Scientist: A cysteine on a helix of the target, adenosylcobinamide kinase from Clostridia, lies against several side chains of an 83-residue minibinder.

The target is: MILVTGGSSQGKREFVRQYLGEQDADGFVWTEGEKASWEEFMDGRFCRDFQLFVRRVMEGSAGPSCRERKGLSTDQILEQLLEELLAGPKNRVLVTDEIGCGIVPAEAFERLYREETGRLCCRIAGEAEEVWRVCCGAGMRIK

The starting binder is: SVLRQYLTNYARQRVADLEQFGAELQAKKKAGTATPEEEAEWEGAFKRYTDMIKEWRDAGSISEAVYLELRKRLRAAQDALDQ

The predicted pose of the binder on its target:
């Protein structure tokens, strides 16, 4: 898996398309964290807006089937998210915005969201073969 | 390594958020508007971040210098709330 991180609107999608997607150009299609079902995201090769998918999972608008969720805490669902994500396509490219900069949010959900998303990204970075940070369209190899 | 820098940034963000939350909570305690839920959230986060930085230092995921910085900041944030 390759993790691509960076601030909002830094050209991460264009970087992936140009430098990472050409090696696998047959059938290049984004799986979108804002819209994809749990199953679609876990099967996706080129996934973007991971931070939005995490938000939807924490809000309960995305997740495993209702039977699989029964009795699970948010922490347990996020552990399942990570396990299935890492067990998915070995050549996955996962794109996420960096969140957690600036003033601490007033709402408890927003505080937990930035903590949980960042923690997932740290764990993914530990397992990923490559980690890139994109700034102004330029990629820097982190790992 | 660059992965260590990535983890260091996350740990620093967690401690900075807790410091800011603590300052707001202290003001609420003085005003009599702090809730038990807010105090429990702060204490839970304090324990999680204290445990995390220790685990990460022991695993080599953050440096000893970063660990000592963050440990001192966490203790100072706790002391400030006890005032």
């Amino acid at each position: 898996m390759i993790l691509v991180t960076g601030g909002s609107s830094q050209g991460k999608r264009e970087f992936v398309r140009q430098y990472l997607g050409e090696q696998d150009a047959d059938g290049f299609v984004w799986t979108e964290g804002e819209k994809a079902s749990w199953e679609e995201f876990m099967d996706g090769r080129f996934c973007r807006d991971f931070q939005l998918f995490v938000r939807r999972v924490m809000e309960g608008s995305a997740g495993p089937s209702c039977r699989e969720r029964k009795g699970l805490s948010t922490d347990q669902i996020l552990e399942q998210l990570l396990e299935e994500l890492l067990a998915g396509p070995k050549n996955r490219v996962l794109v996420t915005d960096e969140i957690g900069c600036g003033i601490v949010p007033a709402e408890a959900f927003e505080r937990l969201y930035r903590e949980e998303t960042g923690r997932l990204c740290c764990r993914i970075a530990g397992e990923a073969e490559e980690v890139w940070r994109v700034c102004c369209g330029a990629g820097m190899r982190i790992k | 390594s660059v992965l260590r820098q990535y983890l260091t940034n996350y740990a620093r963000q967690r401690v900075a958020d807790l410091e800011q939350f603590g300052a707001e909570l202290q003001a609420k305690k003085k005003a009599g508007t702090a809730t038990p839920e807010e105090e429990a959230e702060w204490e839970g986060a304090f324990k999680r971040y204290t445990d995390m930085i220790k685990e990460w230092r022991d695993a080599g995921s953050i440096s000893e210098a970063v660990y000592l910085e963050l440990r001192k900041r966490l203790r100072a944030a706790q002391d400030a709330l006890d005032q």

Colleague: That is target C122. Every structure and binding effect here, however believable, is computed rather than measured. Substitutions are in the binder, and the residues they touch are the target's. Each mutant is compared with the parent, the best design so far.

Scientist: R14, in binder helix 1, rests against E115, near the like-charged R114. Is it true that R14Q would leave binding unaffected?

Colleague: No, predicted binding drops sharply, and no reliable pose emerges. Arginine's charge probably helps beside E115 more than it hurts beside R114.

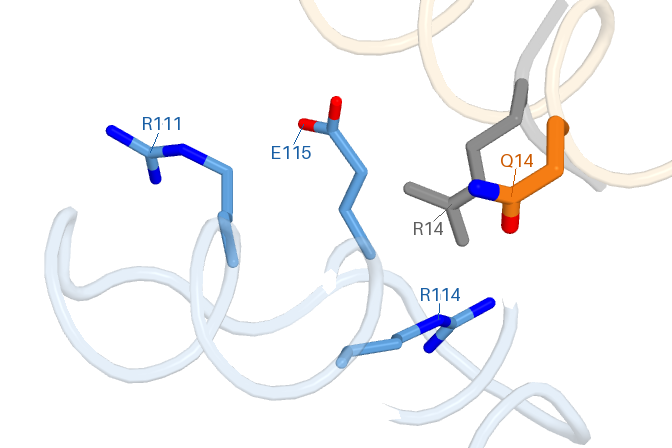
R14Q near target R111, R114 and E115, with the old side chain gray, the new one orange and target residues blue. Throughout, dashed lines are the polar contacts of just the one model drawn; the text goes by what most predictions agree on, which may be fewer bonds.

Scientist: In helix 1, Y10 hydrogen-bonds to the E115 backbone and covers G118, R119 and C122, while R14 meets E115 and F21 meets R111. Do Y10F, R14Y and F21Q leave binding intact?

Colleague: No, they severely impair modelled binding. The mutant cannot be placed with confidence, and no single substitution can be blamed.

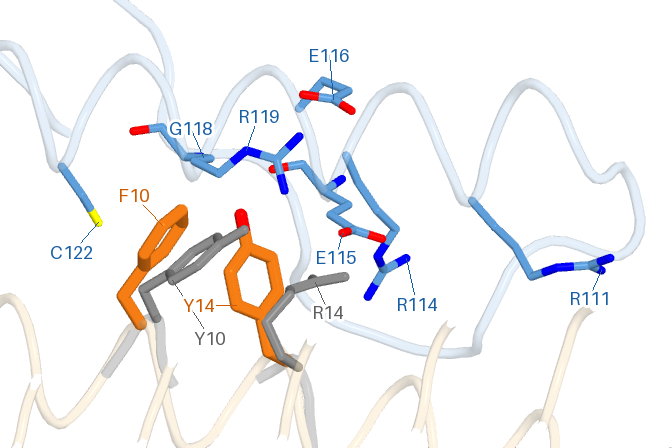
Y10F and R14Y on the parent's pose, near target E115, R119 and C122.

Scientist: V2 touches I142, Y6 touches C121, C122 and A125, and R14 touches E115. Is the V2A, Y6M, R14E mutant an upgrade or a downgrade?

Colleague: A large predicted downgrade, with no dependable pose. Glutamate may repel E115, though the other substitutions could also cost packing.

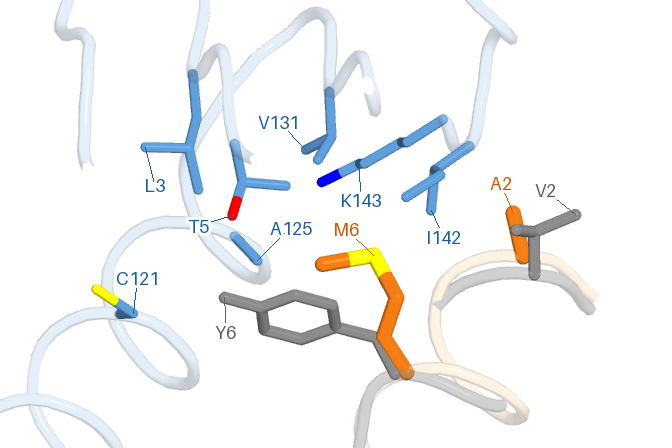
Y6M and V2A on the parent's pose, near target C121, A125 and I142.

Scientist: Consider Y6L alone, replacing that ring over C121, C122 and A125. Does it raise, lower or preserve binding?

Colleague: It lowers computed binding. Leucine only grazes C122, A125 and I142, while binder Q20 loses I103 and binder W56 loses C122. Leucine seems to fill this patch poorly.

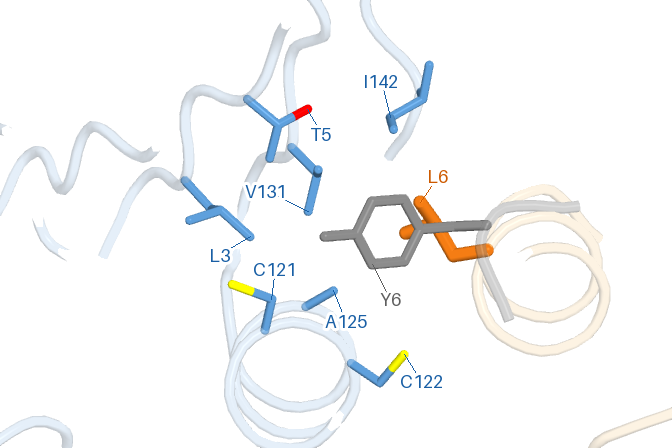
Y6L beside target C121, C122, A125 and I142.

Scientist: L7 touches C122, D17 meets V104 and forms a salt bridge with R114, and R48 in helix 2 pairs with E115. With L7A, D17Y and R48K, is binding tightened or loosened?

Colleague: Greatly loosened, by the look of the prediction, which finds no convincing pose. Lost packing and disturbed charge pairs could both contribute.

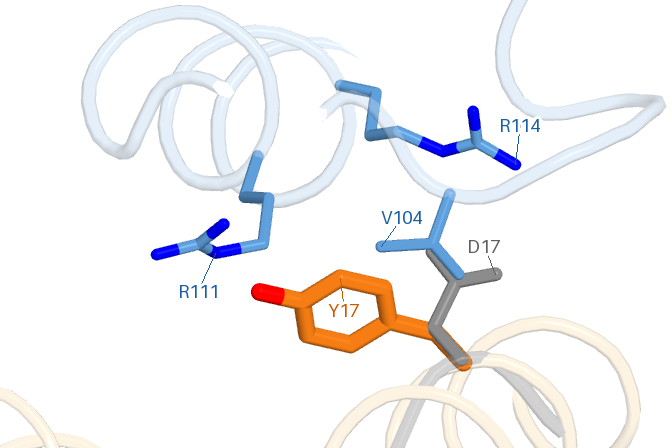
D17Y on the parent's pose, near target V104, R111 and R114.

Scientist: Characterise the effect of Y6F, which removes only the hydroxyl from the ring on C121, C122 and A125.

Colleague: Unfavourable: expected binding suffers. Phenylalanine keeps C122 and A125 and trades C121 for I142. The hydroxyl seems to matter, but the contacts don't explain why.

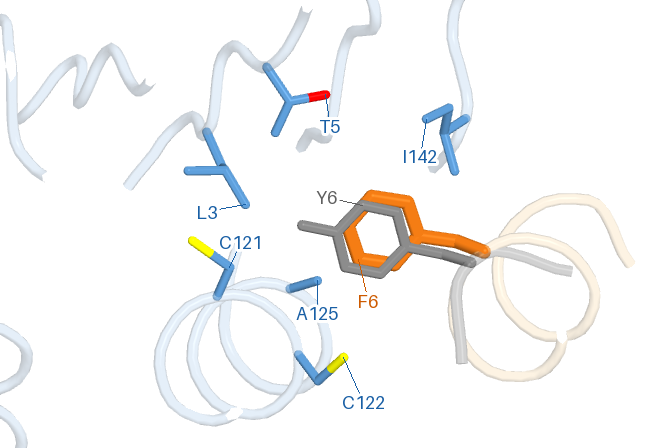
Y6F beside target C121, C122, A125 and I142.

Scientist: Q20 lies against I103 and V104 in a target loop, hydrogen-bonding to the V104 backbone. Would Q20R leave binding unaffected?

Colleague: No, binding is predicted to fall steeply, with the binder's placement uncertain. The longer, charged arginine may not fit against this hydrophobic loop.

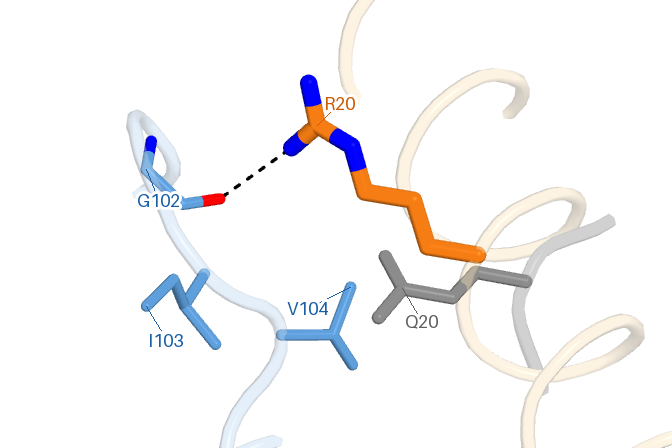
Q20R beside target G102, I103 and V104.

Scientist: L7, in helix 1, rests on C122. Does L7F leave binding intact?

Colleague: Yes, and it greatly improves predicted binding, so this mutant becomes the parent. F7 still touches C122. Binder L3 gains K143 and Y10 gains a hydrogen bond to the R119 backbone, while Y6 loses C121 and Q20 loses I103. The broad ring probably covers the cysteine better and reseats the helix.

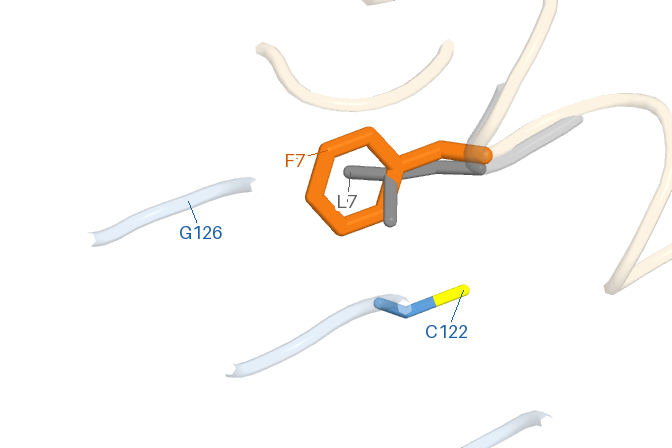
L7F beside target C122 and G126.

Scientist: F21 lies against R111. Is F21T an upgrade or a downgrade?

Colleague: A downgrade, as modelled. Threonine merely brushes V104 and R111. Binder R14 gains a hydrogen bond to the G100 backbone, apparently too little to replace a ring against arginine.

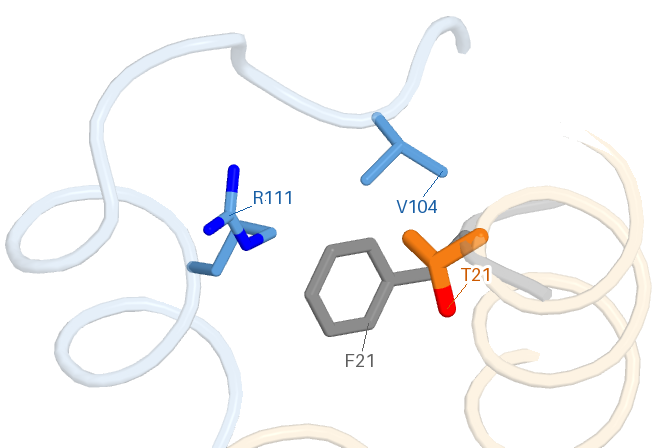
F21T beside target V104 and R111.

Scientist: Y10 bonds to the E115 and R119 backbones, F21 touches R111, and E41 in helix 2 pairs with R111. Consider Y10L, F21L and E41Q. Do they raise, lower or preserve binding?

Colleague: They lower predicted binding substantially. The binder sits differently, and none of the new residues keeps a stable contact, perhaps because two anchoring regions weaken together.

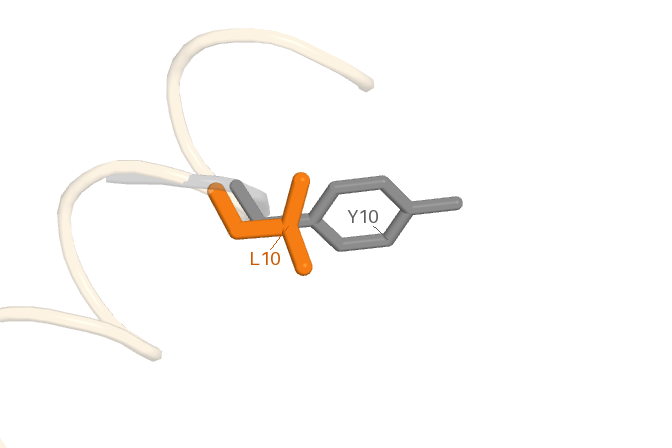
Y10L in an overlay of parent and mutant, with no target residues drawn.

Scientist: V2 touches I142, Y10 has those backbone bonds, and Y49 in helix 2 hydrogen-bonds to E115. With V2G, Y10H and Y49H, is binding tightened or loosened?

Colleague: Tightened, going by the prediction, and all three carry forward. G2 scarcely reaches I142, H10 touches only C122, and H49 meets E115 without the hydrogen bond. Binder Q13 now touches G100 and bonds to its backbone, which may compensate, but this mutant alone cannot assign credit.

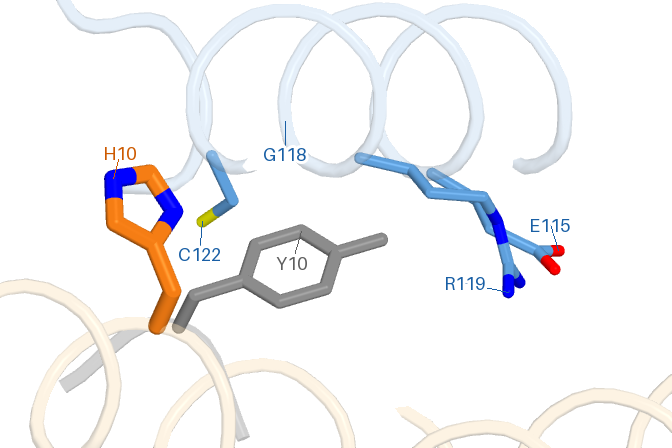
Y10H beside target E115, G118, R119 and C122.

Scientist: Characterise the effect of F21P, replacing the ring on R111 in this new parent.

Colleague: Unfavourable: computed binding suffers. Proline touches V104 and R111, and binder H10 gains G118, but Q13 loses its bond to G100. Proline lacks the aromatic face and may also distort helix 1.

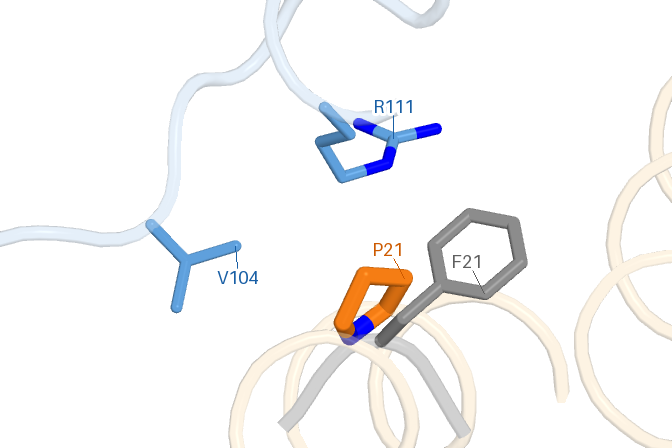
F21P beside target V104 and R111.

Scientist: R48 forms a salt bridge with E115 but sits near the positive R119. Is it true that R48T would leave binding unaffected?

Colleague: No, predicted binding drops heavily, leaving no trustworthy pose. Short, neutral threonine cannot make that bridge, which likely outweighs any relief from repulsion.

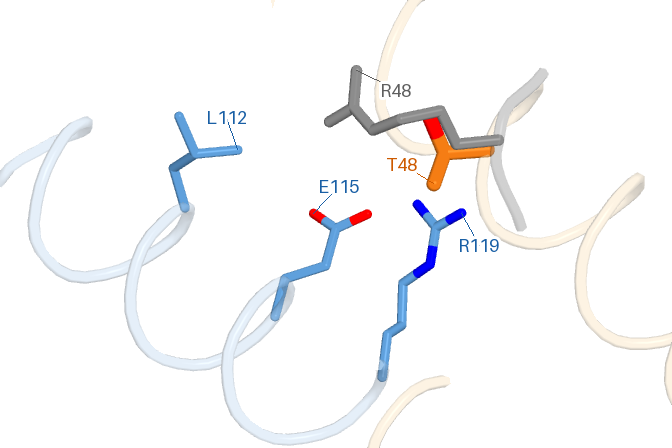
R48T beside target L112, E115 and R119.

Scientist: Binder L3 touches A125 and K143 and shares a backbone hydrogen bond with I142. Y6 covers C122, A125 and I142, and F7 meets C122 and G126. Do L3V, Y6E and F7M leave binding intact?

Colleague: No, they badly impair modelled binding. The pose changes, and none of the three holds a lasting contact. Putting a charge on this hydrophobic patch is one plausible cause.

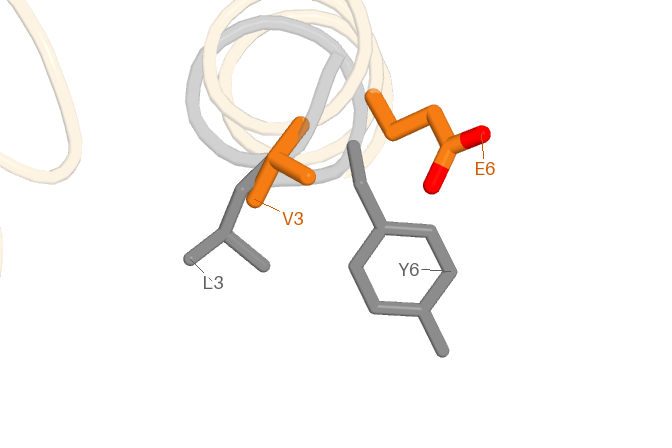
Y6E and L3V in an overlay of parent and mutant, with no target residues drawn.

Scientist: Binder L3 rests on A125 and K143, F21 on R111, and H49 on E115. Is the L3F, F21E, H49R mutant an upgrade or a downgrade?

Colleague: A steep predicted downgrade, without a credible pose. The new charges look complementary, so crowding or loss of the F21 ring may be responsible.

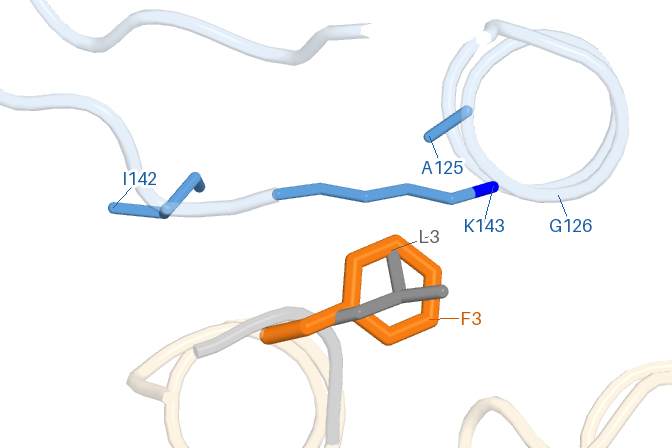
L3F beside target A125, G126, I142 and K143.

Scientist: G2 skims I142, Y6 covers C122, A125 and I142, and E41 pairs with R111. Consider G2L, Y6H and E41L. Is binding raised, lowered or preserved?

Colleague: Much lowered, in the prediction. The binder shifts, with none of these positions steadily engaged. A more polar ring and a missing salt bridge could each contribute.

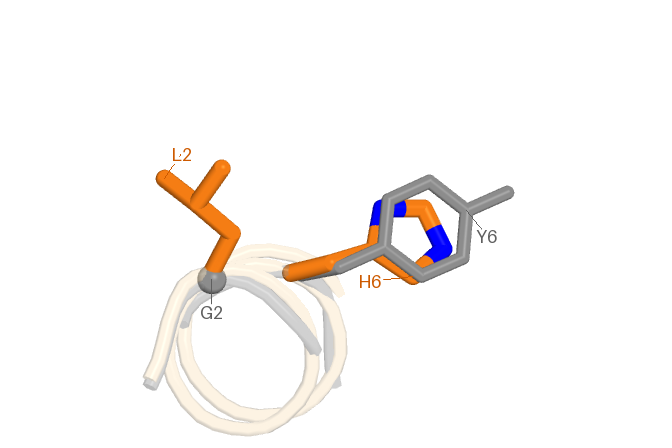
Y6H and G2L in an overlay of parent and mutant, with no target residues drawn.

Scientist: H10 touches only C122. With H10Y, is binding tightened or loosened?

Colleague: Tightened, as modelled, making this the parent. Tyrosine again covers G118, R119 and C122 and bonds to the E115 and R119 backbones. Binder R14 gains a salt bridge with E115, though binder L3 loses its bond to I142. Tyrosine's reach probably helps, suggesting that the earlier gain comes from V2G, Y49H or both.

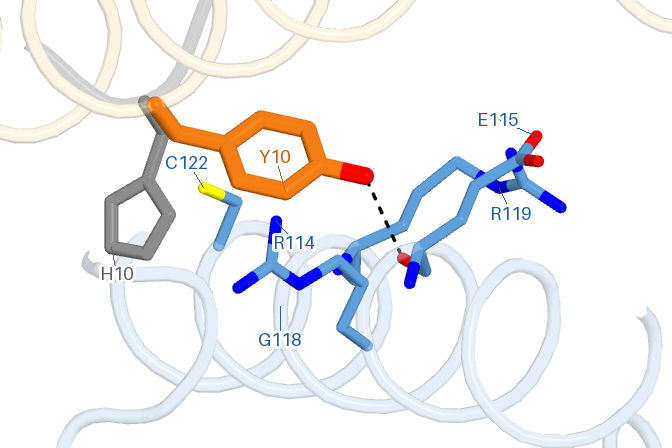
H10Y beside target E115, G118, R119 and C122.

Scientist: Characterise the effect of Y10R, replacing that ring over G118, R119 and C122.

Colleague: Strongly unfavourable: predicted binding suffers, and the pose is unresolved. Arginine lacks the ring and likely brings its charge too near target R114 and R119.

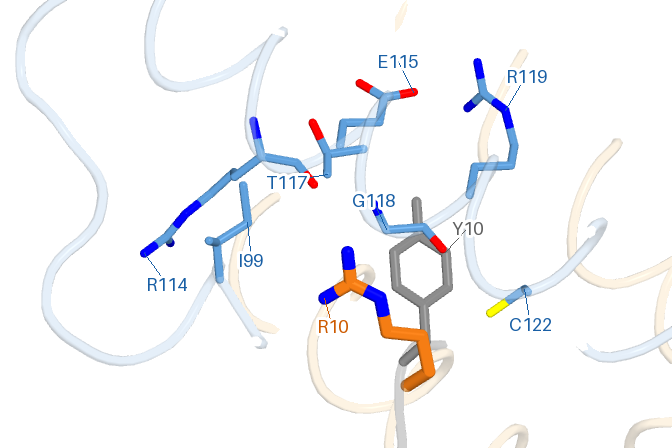
Y10R on the parent's pose, near target R114, E115, R119 and C122.

Scientist: Which design ranks highest overall?

Colleague: The one carrying V2G, L7F and Y49H, with Y10 restored. It has a confidently modelled interface and is predicted to bind far better than the start.

Its sequence is: SGLRQYFTNYARQRVADLEQFGAELQAKKKAGTATPEEEAEWEGAFKRHTDMIKEWRDAGSISEAVYLELRKRLRAAQDALDQ

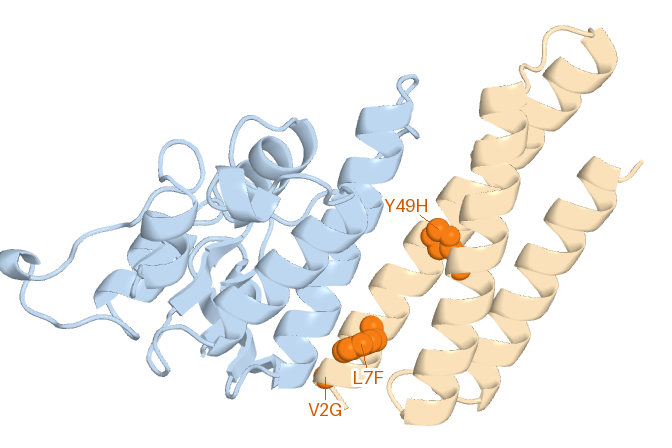
The final complex, with the target pale blue, the binder pale orange and side chains that differ from the start as orange spheres.

Scientist: What does this target want from a binder?

Colleague: The predictions favour aromatic rings around target C122: tyrosine at binder positions 6 and 10 and phenylalanine at 7, with binder L3 and W56 alongside. Further along helix 1, they favour glutamine at 20 against V104 and phenylalanine at 21 against R111, while Q13 bonds to the G100 backbone.

They also favour arginines at 14 and 48 facing E115. Binder D17 and E41 pair with R114 and R111, though neither is varied alone. Glycine at 2 and histidine at 49 are favoured as a pair. The predictions argue against removing either arginine's charge, putting arginine at 10 or 20, or giving up the rings at 6 and 21.